Side-chain substitutions in a nanobody against a Comamonas thioredoxin family protein

The surface this nanobody covers on its target, a thioredoxin family protein from Comamonas, is made of two short strands and the turn between them, flanked by helices. All structures and outcomes described here come from computation, and none has been checked by experiment.

Target sequence: MSMGTRPGTTLWQPITDCADLQTRLPSAPTALVLWGGTHCGVCQAIAPRLAAMAAEHFPQLPLLYVDCQATPAACAQYGVFTLPVLRLYVNGHSALEYARAFGVAQVQQEVAAVLARLAALED

Starting nanobody, numbered sequentially rather than by an antibody scheme: QVQLVESGGGLVQAGGSLRLSCAASGIILSDYGNAWYRQDPGKQRALVARILSDGRIYYDDSVKGRFTISRDNAKNTVHLQMNSLKPEDTAVYYCNAFLVDELRRYWGQGTQVTVSS

Computed backbone of the complex, before any changes:
Amino acid sequence: MSMGTRPGTTLWQPITDCADLQTRLPSAPTALVLWGGTHCGVCQAIAPRLAAMAAEHFPQLPLLYVDCQATPAACAQYGVFTLPVLRLYVNGHSALEYARAFGVAQVQQEVAAVLARLAALED
Amino acid sequence: QVQLVESGGGLVQAGGSLRLSCAASGIILSDYGNAWYRQDPGKQRALVARILSDGRIYYDDSVKGRFTISRDNAKNTVHLQMNSLKPEDTAVYYCNAFLVDELRRYWGQGTQVTVSS
């Protein structure tokens, strides 16, 4: 029950409509998106760890979760055919992508580097 | 050297139309995400419209149905067609290009749009 999808996702916002994702990503400066599902054990194990990491290090970063069984259009339209997939979006474009097996420490380091570079572009 | 140059701004009566153009040199705009932002005095630039590098388009709710973003790849320009203009559309409008792979961002110098009642 402490999975990072529905019961344990106080930070993860579920996406239940592909059109909502298509609107939110181009309008947000940054967003972290996890594609998963209820039958993806890796997704369920890593989602709460990613949420805890993001809450500590990136509290302003929106966290969006897509359940590919519940909302298959949001996975198909974004080319997600294996699980999990994690992407960092910047202005609606994918800046980082991770698939199947990846570590929370790696994600933290690489997301921090991208966000730092974006902050340096601020005028 | 990269330059984005906006044109087409000016003074127009409410209900009128303007077409903003952004001409690029030094980059190919279609490789970039392109956007129009607006800036009111003392505020941060706010997104008005974006066309992603793959062609997907977003509009801010305040302009949806009135404004159209488009790209002309042959001329290396991006445009904002502004119809049914209102006094609250008055602002400086900036063209933006963003390349996510290299985290590069370019701005134009801006063009003033003034809508009188």
């Amino acid at each position: 029950m402490s999975m990072g999808t529905r019961p344990g996702t106080t930070l993860w916002q579920p996406i239940t409509d592909c059109a909502d994702l298509q609107t939110r990503l181009p309008s947000a400066p940054t967003a972290l998106v996890l594609w998963g599902g209820t039958h993806c054990g890796v997704c369920q194990a890593i989602a709460p760890r990613l949420a805890a990491m993001a809450a500590e290090h990136f509290p302003q970063l929106p966290l969006l979760y897509v359940d590919c069984q519940a909302t298959p259009a949001a996975c198909a339209q974004y080319g997600v055919f294996t699980l999990p997939v994690l992407r960092l979006y910047v202005n609606g474009h994918s800046a980082l992508e991770y698939a199947r097996a990846f570590g929370v420490a790696q994600v933290q380091q690489e997301v921090a580097a991208v966000l730092a570079r974006l902050a340096a572009l601020e005028d | 050297q990269v330059q984005l140059v906006e044109s087409g701004g000016g003074l127009v009566q409410a209900g009128g139309s303007l077409r903003l153009s952004c001409a690029a040199s030094g980059i190919i705009l279609s490789d970039y995400g392109n956007a129009w932002y607006r800036q009111d005095p003392g505020k941060q630039r706010a997104l008005v419209a974006r066309i992603l590098s793959d062609g997907r388009i977003y509009y801010d709710d305040s302009v949806k149905g009135r404004f159209t973003i488009s790209r002309d790849n042959a001329k290396n320009t991006v445009h904002l067609q502004m119809n049914s203009l209102k006094p609250e559309d008055t602002a400086v409008y900036y063209c933006n290009a963003f390349l996510v792979d290299e985290l590069r961002r370019y701005w134009g110098q801006g063009t003033q749009v003034t809508v009188s009642s």

The nanobody's CDR2 loop lies against the target's helical residues Thr23, Pro26, Ser27 and Tyr78 and the turn region from Asn91 to His93. CDR3 reaches from the strands to the C-terminal helix, which carries Val114, Arg117, Leu118 and Leu121. Each variant is made from and compared with the template, the best design so far. Substitutions are always in the nanobody.

1. The first variant combines R50L and V100S. Arg50 hydrogen-bonds to the target's Asn91 and Pro26 backbone, while Val100 packs against His93 and Ala95. The pair is predicted to weaken binding greatly, and no reliable pose emerges. Leucine cannot make arginine's hydrogen bonds and serine offers less nonpolar surface than valine, so either could be responsible.

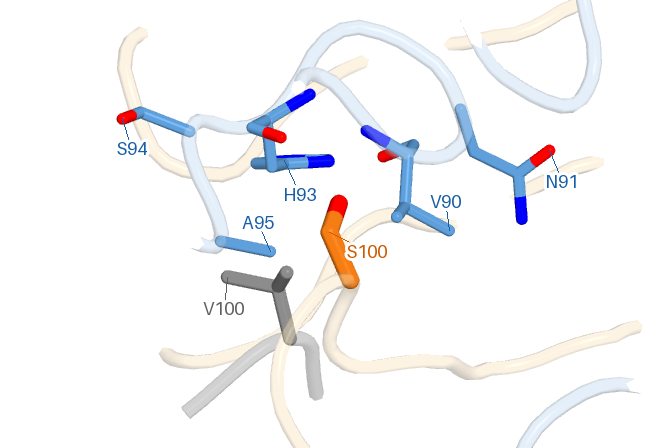
V100S laid onto the template's pose near the target's His93 and Ala95, with the old side chain gray, the new one orange and target residues blue. Only one of the repeated predictions is pictured each time, with dashes for its possible hydrogen bonds; some don't hold up in repeat predictions, and the text doesn't count them.

2. G33L adds a side chain in CDR1, where Gly33 only grazes the target's His93. Predicted binding is much weaker, with no dependable placement of the nanobody. There may be no room for leucine here, or the loop may need glycine's backbone freedom.

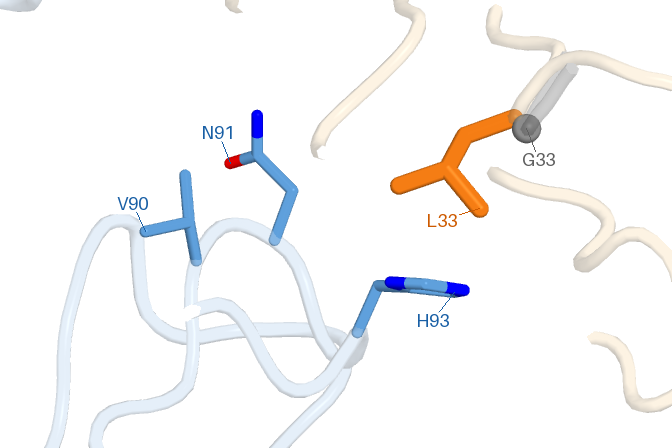
G33L beside the target's Val90, Asn91 and His93.

3. F98H and R105F both alter CDR3. Phe98 rests on the target's Val90, Asn91 and Leu118, and Arg105 lies against Leu121 and hydrogen-bonds to its backbone. Together they are predicted to weaken binding severely, leaving the pose uncertain. Polar histidine plausibly suits the largely hydrophobic patch less well than phenylalanine, although the new ring at 105 could also contribute.

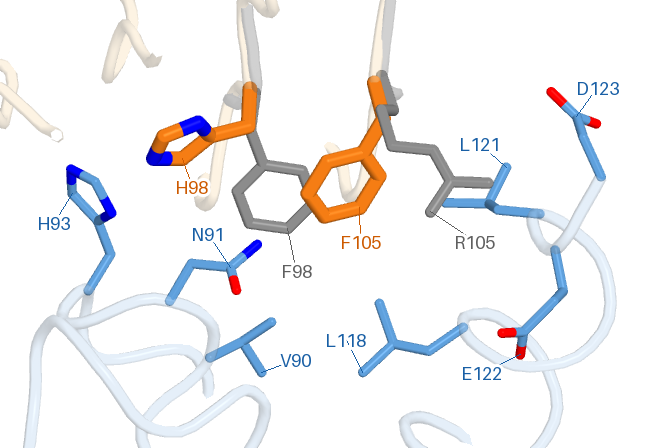
F98H and R105F laid onto the template's pose near the target's Val90, Asn91, Leu118 and Leu121.

4. S53T adds a methyl group to Ser53, which hydrogen-bonds to the target's His93 through both backbone and side chain. This substitution is predicted to strengthen binding. Thr53 keeps the backbone bond, and its side chain now packs against the histidine instead of bonding to it, suggesting that a compact packing contact is worth more here. The variant becomes the template.

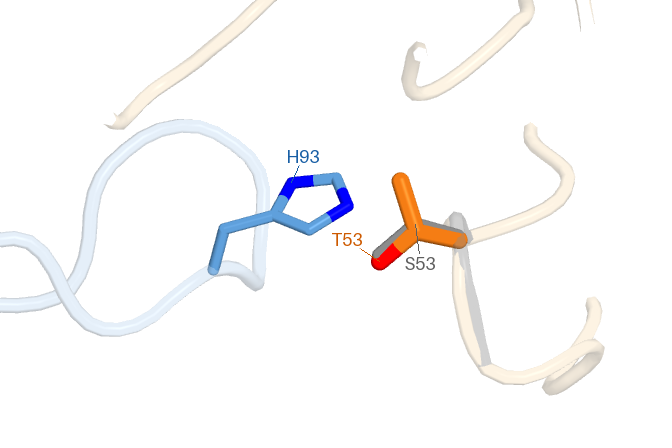
S53T beside the target's His93.

5. R50Q puts a shorter, neutral side chain in place of the arginine that bridges the target's Pro26 and Asn91. The model predicts weaker binding. Gln50 hydrogen-bonds to His93 and the Asn91 backbone but no longer reaches Pro26. Elsewhere, Thr53 loses its backbone bond to His93, and Phe98 shifts from Asn91 and Leu118 toward His93. Val100 gains contact with Ser94 and Arg105 bonds to Asn91, apparently without compensating. Arginine's reach may help keep both loops seated.

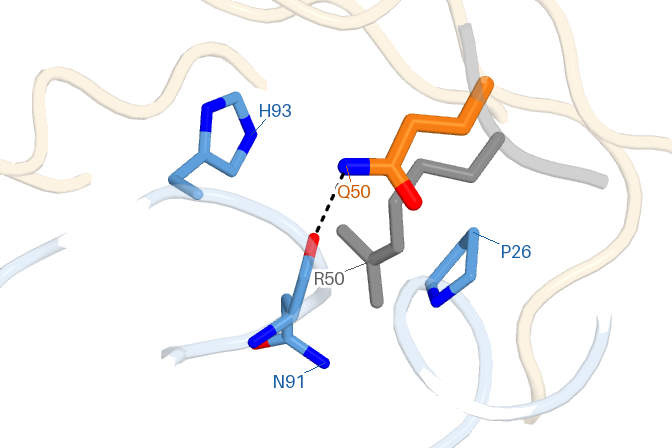
R50Q with the target's Pro26, Asn91 and His93.

6. Y58F removes the hydroxyl from Tyr58, which lies on the target's Thr23, Pro26 and Ser27. Predicted binding is essentially unchanged. Phenylalanine covers the same residues, so the ring appears to do the work. The template keeps tyrosine.

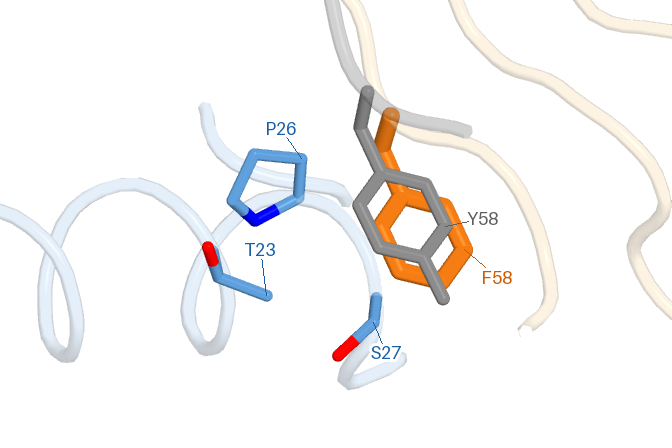
Y58F against the target's Thr23, Pro26 and Ser27.

7. L103E and R105N change two residues facing the target's C-terminal helix, where Leu103 packs on Val114 and Arg117 and Arg105 meets Leu121. A large loss of binding is predicted, and the complex has no well-defined arrangement. Glutamate might seem a good partner for Arg117, but it would put a charge against nonpolar Val114. That is a likely cost, though it cannot be separated from the effect of R105N.

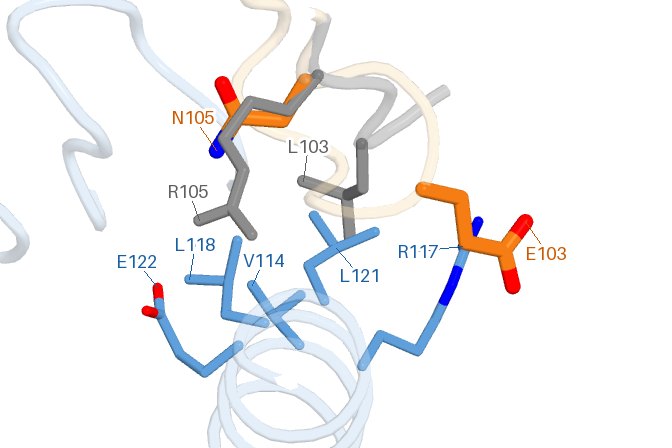
L103E and R105N laid onto the template's pose near the target's Val114, Arg117 and Leu121.

8. L52Y and L103F replace two leucines with aromatic residues. Leu52 sits against the target's Gly92 and His93, and Leu103 against Val114 and Arg117. The combination is predicted to weaken binding sharply and yields no trustworthy pose. Either rigid ring may fit poorly in a space that suits leucine.

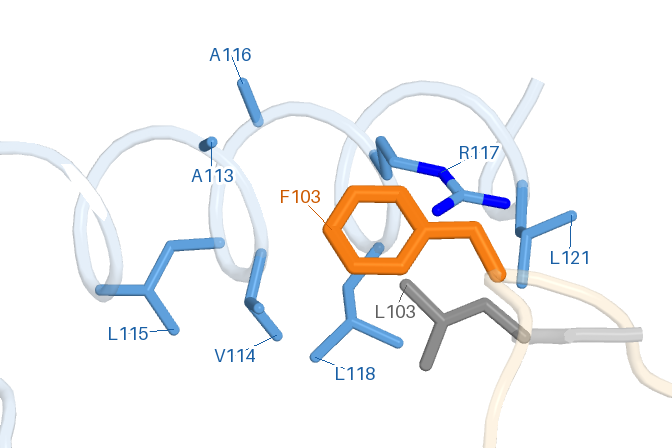
L103F laid onto the template's pose near the target's Val114, Arg117 and Leu118.

9. L52H changes only the leucine that touches the target's Gly92 and His93. Binding is again predicted to be far weaker, with the nanobody's position unresolved. Position 52 is therefore sensitive on its own, probably because this contact with the turn calls for leucine's shape and nonpolar surface.

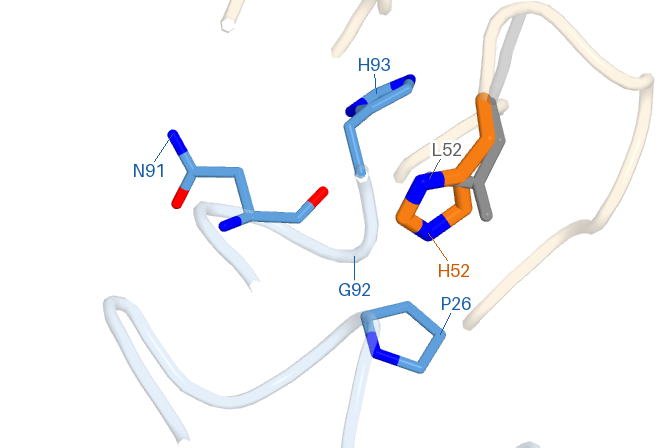
L52H laid onto the template's pose near the target's Gly92 and His93.

10. T53P is paired with R105G. Thr53 packs on the target's His93 and bonds to it through the backbone, while Arg105 contacts Leu121. Predicted binding falls steeply, and no convincing complex forms. Proline lacks a backbone NH and restricts the loop's shape, which could disrupt the His93 contact. Glycine also removes the side chain that meets Leu121.

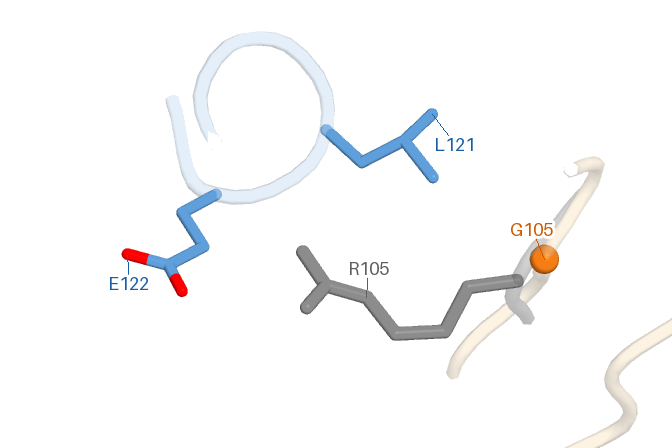
R105G beside the target's Leu121 and Glu122.

11. Y58I and L103T introduce β-branched residues. Tyr58 covers the target's Thr23, Pro26 and Ser27, and Leu103 covers Val114 and Arg117. These substitutions are predicted to weaken binding markedly, without a reliable pose. Isoleucine lacks the flat ring and threonine is shorter and more polar than leucine, so packing could suffer at either site.

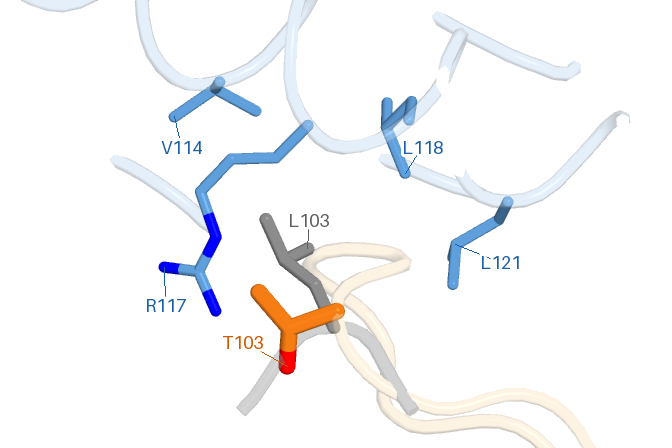
L103T laid onto the template's pose near the target's Val114 and Arg117.

12. T53L and R105G replace the threonine on the target's His93 and the arginine on Leu121. The variant is predicted to weaken binding. Leu53 retains both the backbone bond and the packing on His93, but Gly105 scarcely reaches Leu121, and Arg56 stops packing on Tyr78. Either substitution could account for the decline. Because a pose survives with Gly105 here, proline is the likelier cause of the larger loss in variant 10.

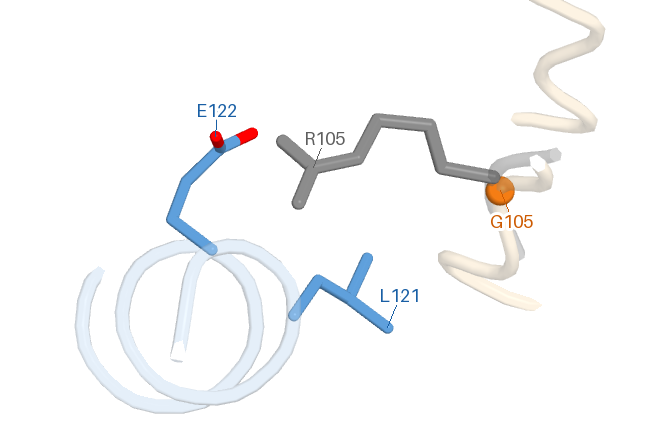
R105G with the target's Leu121 and Glu122.

13. N34V and R105S combine a change at Asn34, which has no steady target contact, with shortening of the side chain on the target's Leu121. Stronger binding is predicted. Val34 also makes no lasting contact and Ser105 only brushes Leu121, while Arg50 gains packing on Pro26. The contacts do not clearly explain the gain. Valine might help support the loops, but neither substitution is tested alone. Arg105's hold on Leu121 is evidently dispensable in this combination, and both substitutions enter the template.

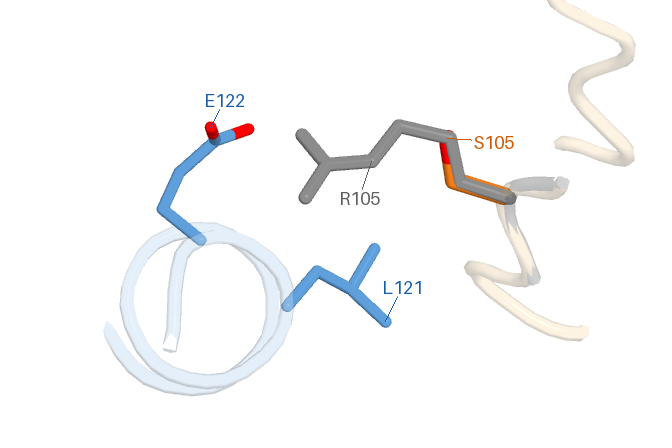
R105S beside the target's Leu121 and Glu122.

14. R56P replaces Arg56, which in the current template hydrogen-bonds to the target's Gln77 backbone and both bonds to and packs on Tyr78. This is predicted to weaken binding. Pro56 makes no steady contact with the target. The cost may reflect the lost contacts, proline's constraint on the CDR2 backbone, or both.

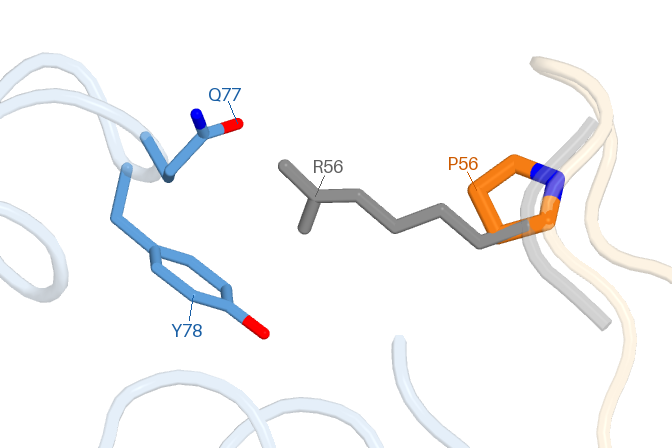
R56P near the target's Gln77 and Tyr78.

15. R56I puts a branched hydrophobic residue in place of the same arginine on the target's Gln77 and Tyr78. The prediction is for about the same binding, and the template keeps Arg56. Ile56 gives up the arginine's contacts and only lightly touches Gln22 and Pro26. Those hydrogen bonds thus appear expendable, which points toward backbone restriction as proline's main drawback.

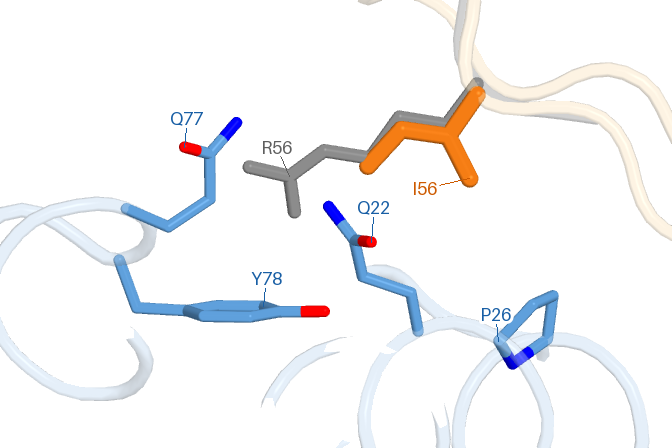
R56I among the target's Gln22, Pro26, Gln77 and Tyr78.

16. R50M and L52M place two methionines in CDR2. Arg50 packs on the target's Pro26 and Asn91 and bonds to the Pro26 backbone, while Leu52 lies on Gly92 and His93. Much weaker binding is predicted, with no settled pose. Methionine supplies neither arginine's hydrogen-bond donors nor leucine's branched shape. Both positions are sensitive to single substitutions, so both may contribute.

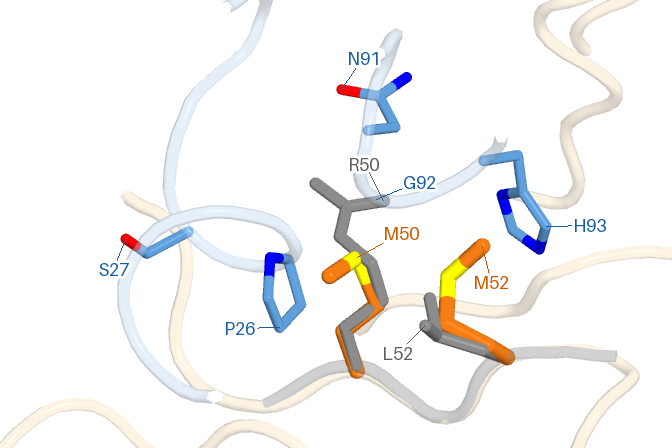
R50M and L52M laid onto the template's pose near the target's Pro26, Asn91, Gly92 and His93.

The best design is variant 13, which carries N34V, S53T and R105S. It is predicted to bind far more strongly than the starting nanobody, and its interface is modelled with confidence.

Final sequence: QVQLVESGGGLVQAGGSLRLSCAASGIILSDYGVAWYRQDPGKQRALVARILTDGRIYYDDSVKGRFTISRDNAKNTVHLQMNSLKPEDTAVYYCNAFLVDELRSYWGQGTQVTVSS

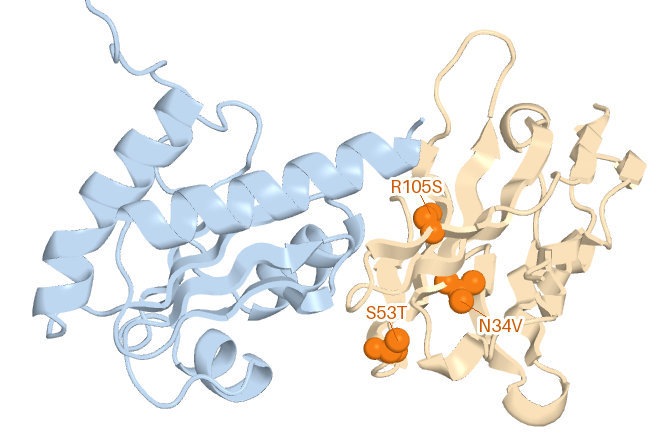
The final complex, with the target pale blue, the nanobody pale orange and the side chains that differ from the start as orange spheres.

On this target, the predictions favor a close fit around the Asn91–His93 turn. The nanobody does best with a long hydrogen-bond donor, Arg50, reaching the Pro26 backbone, a branched aliphatic Leu52 against Gly92 and His93, and a compact Thr53 that packs on His93 while bonding through its backbone. An aromatic ring at 58, either tyrosine or phenylalanine, suits the helix around Pro26, where framework Leu47 also touches Ser27.

In CDR3, the models favor keeping hydrophobic Phe98 on the target's Val90 and Leu118, Val100 on His93 and Ala95, and Leu103 on Val114 and Arg117, next to the backbone bond from Glu102 to Arg117. The evidence for these three side chains comes only from paired substitutions. Position 56 accepts arginine or isoleucine, and Ser105 is favored together with Val34. The predictions argue against bulk at 33, proline at 53 or 56, replacing Arg50, rings at 52, and polar residues at the hydrophobic CDR3 contacts.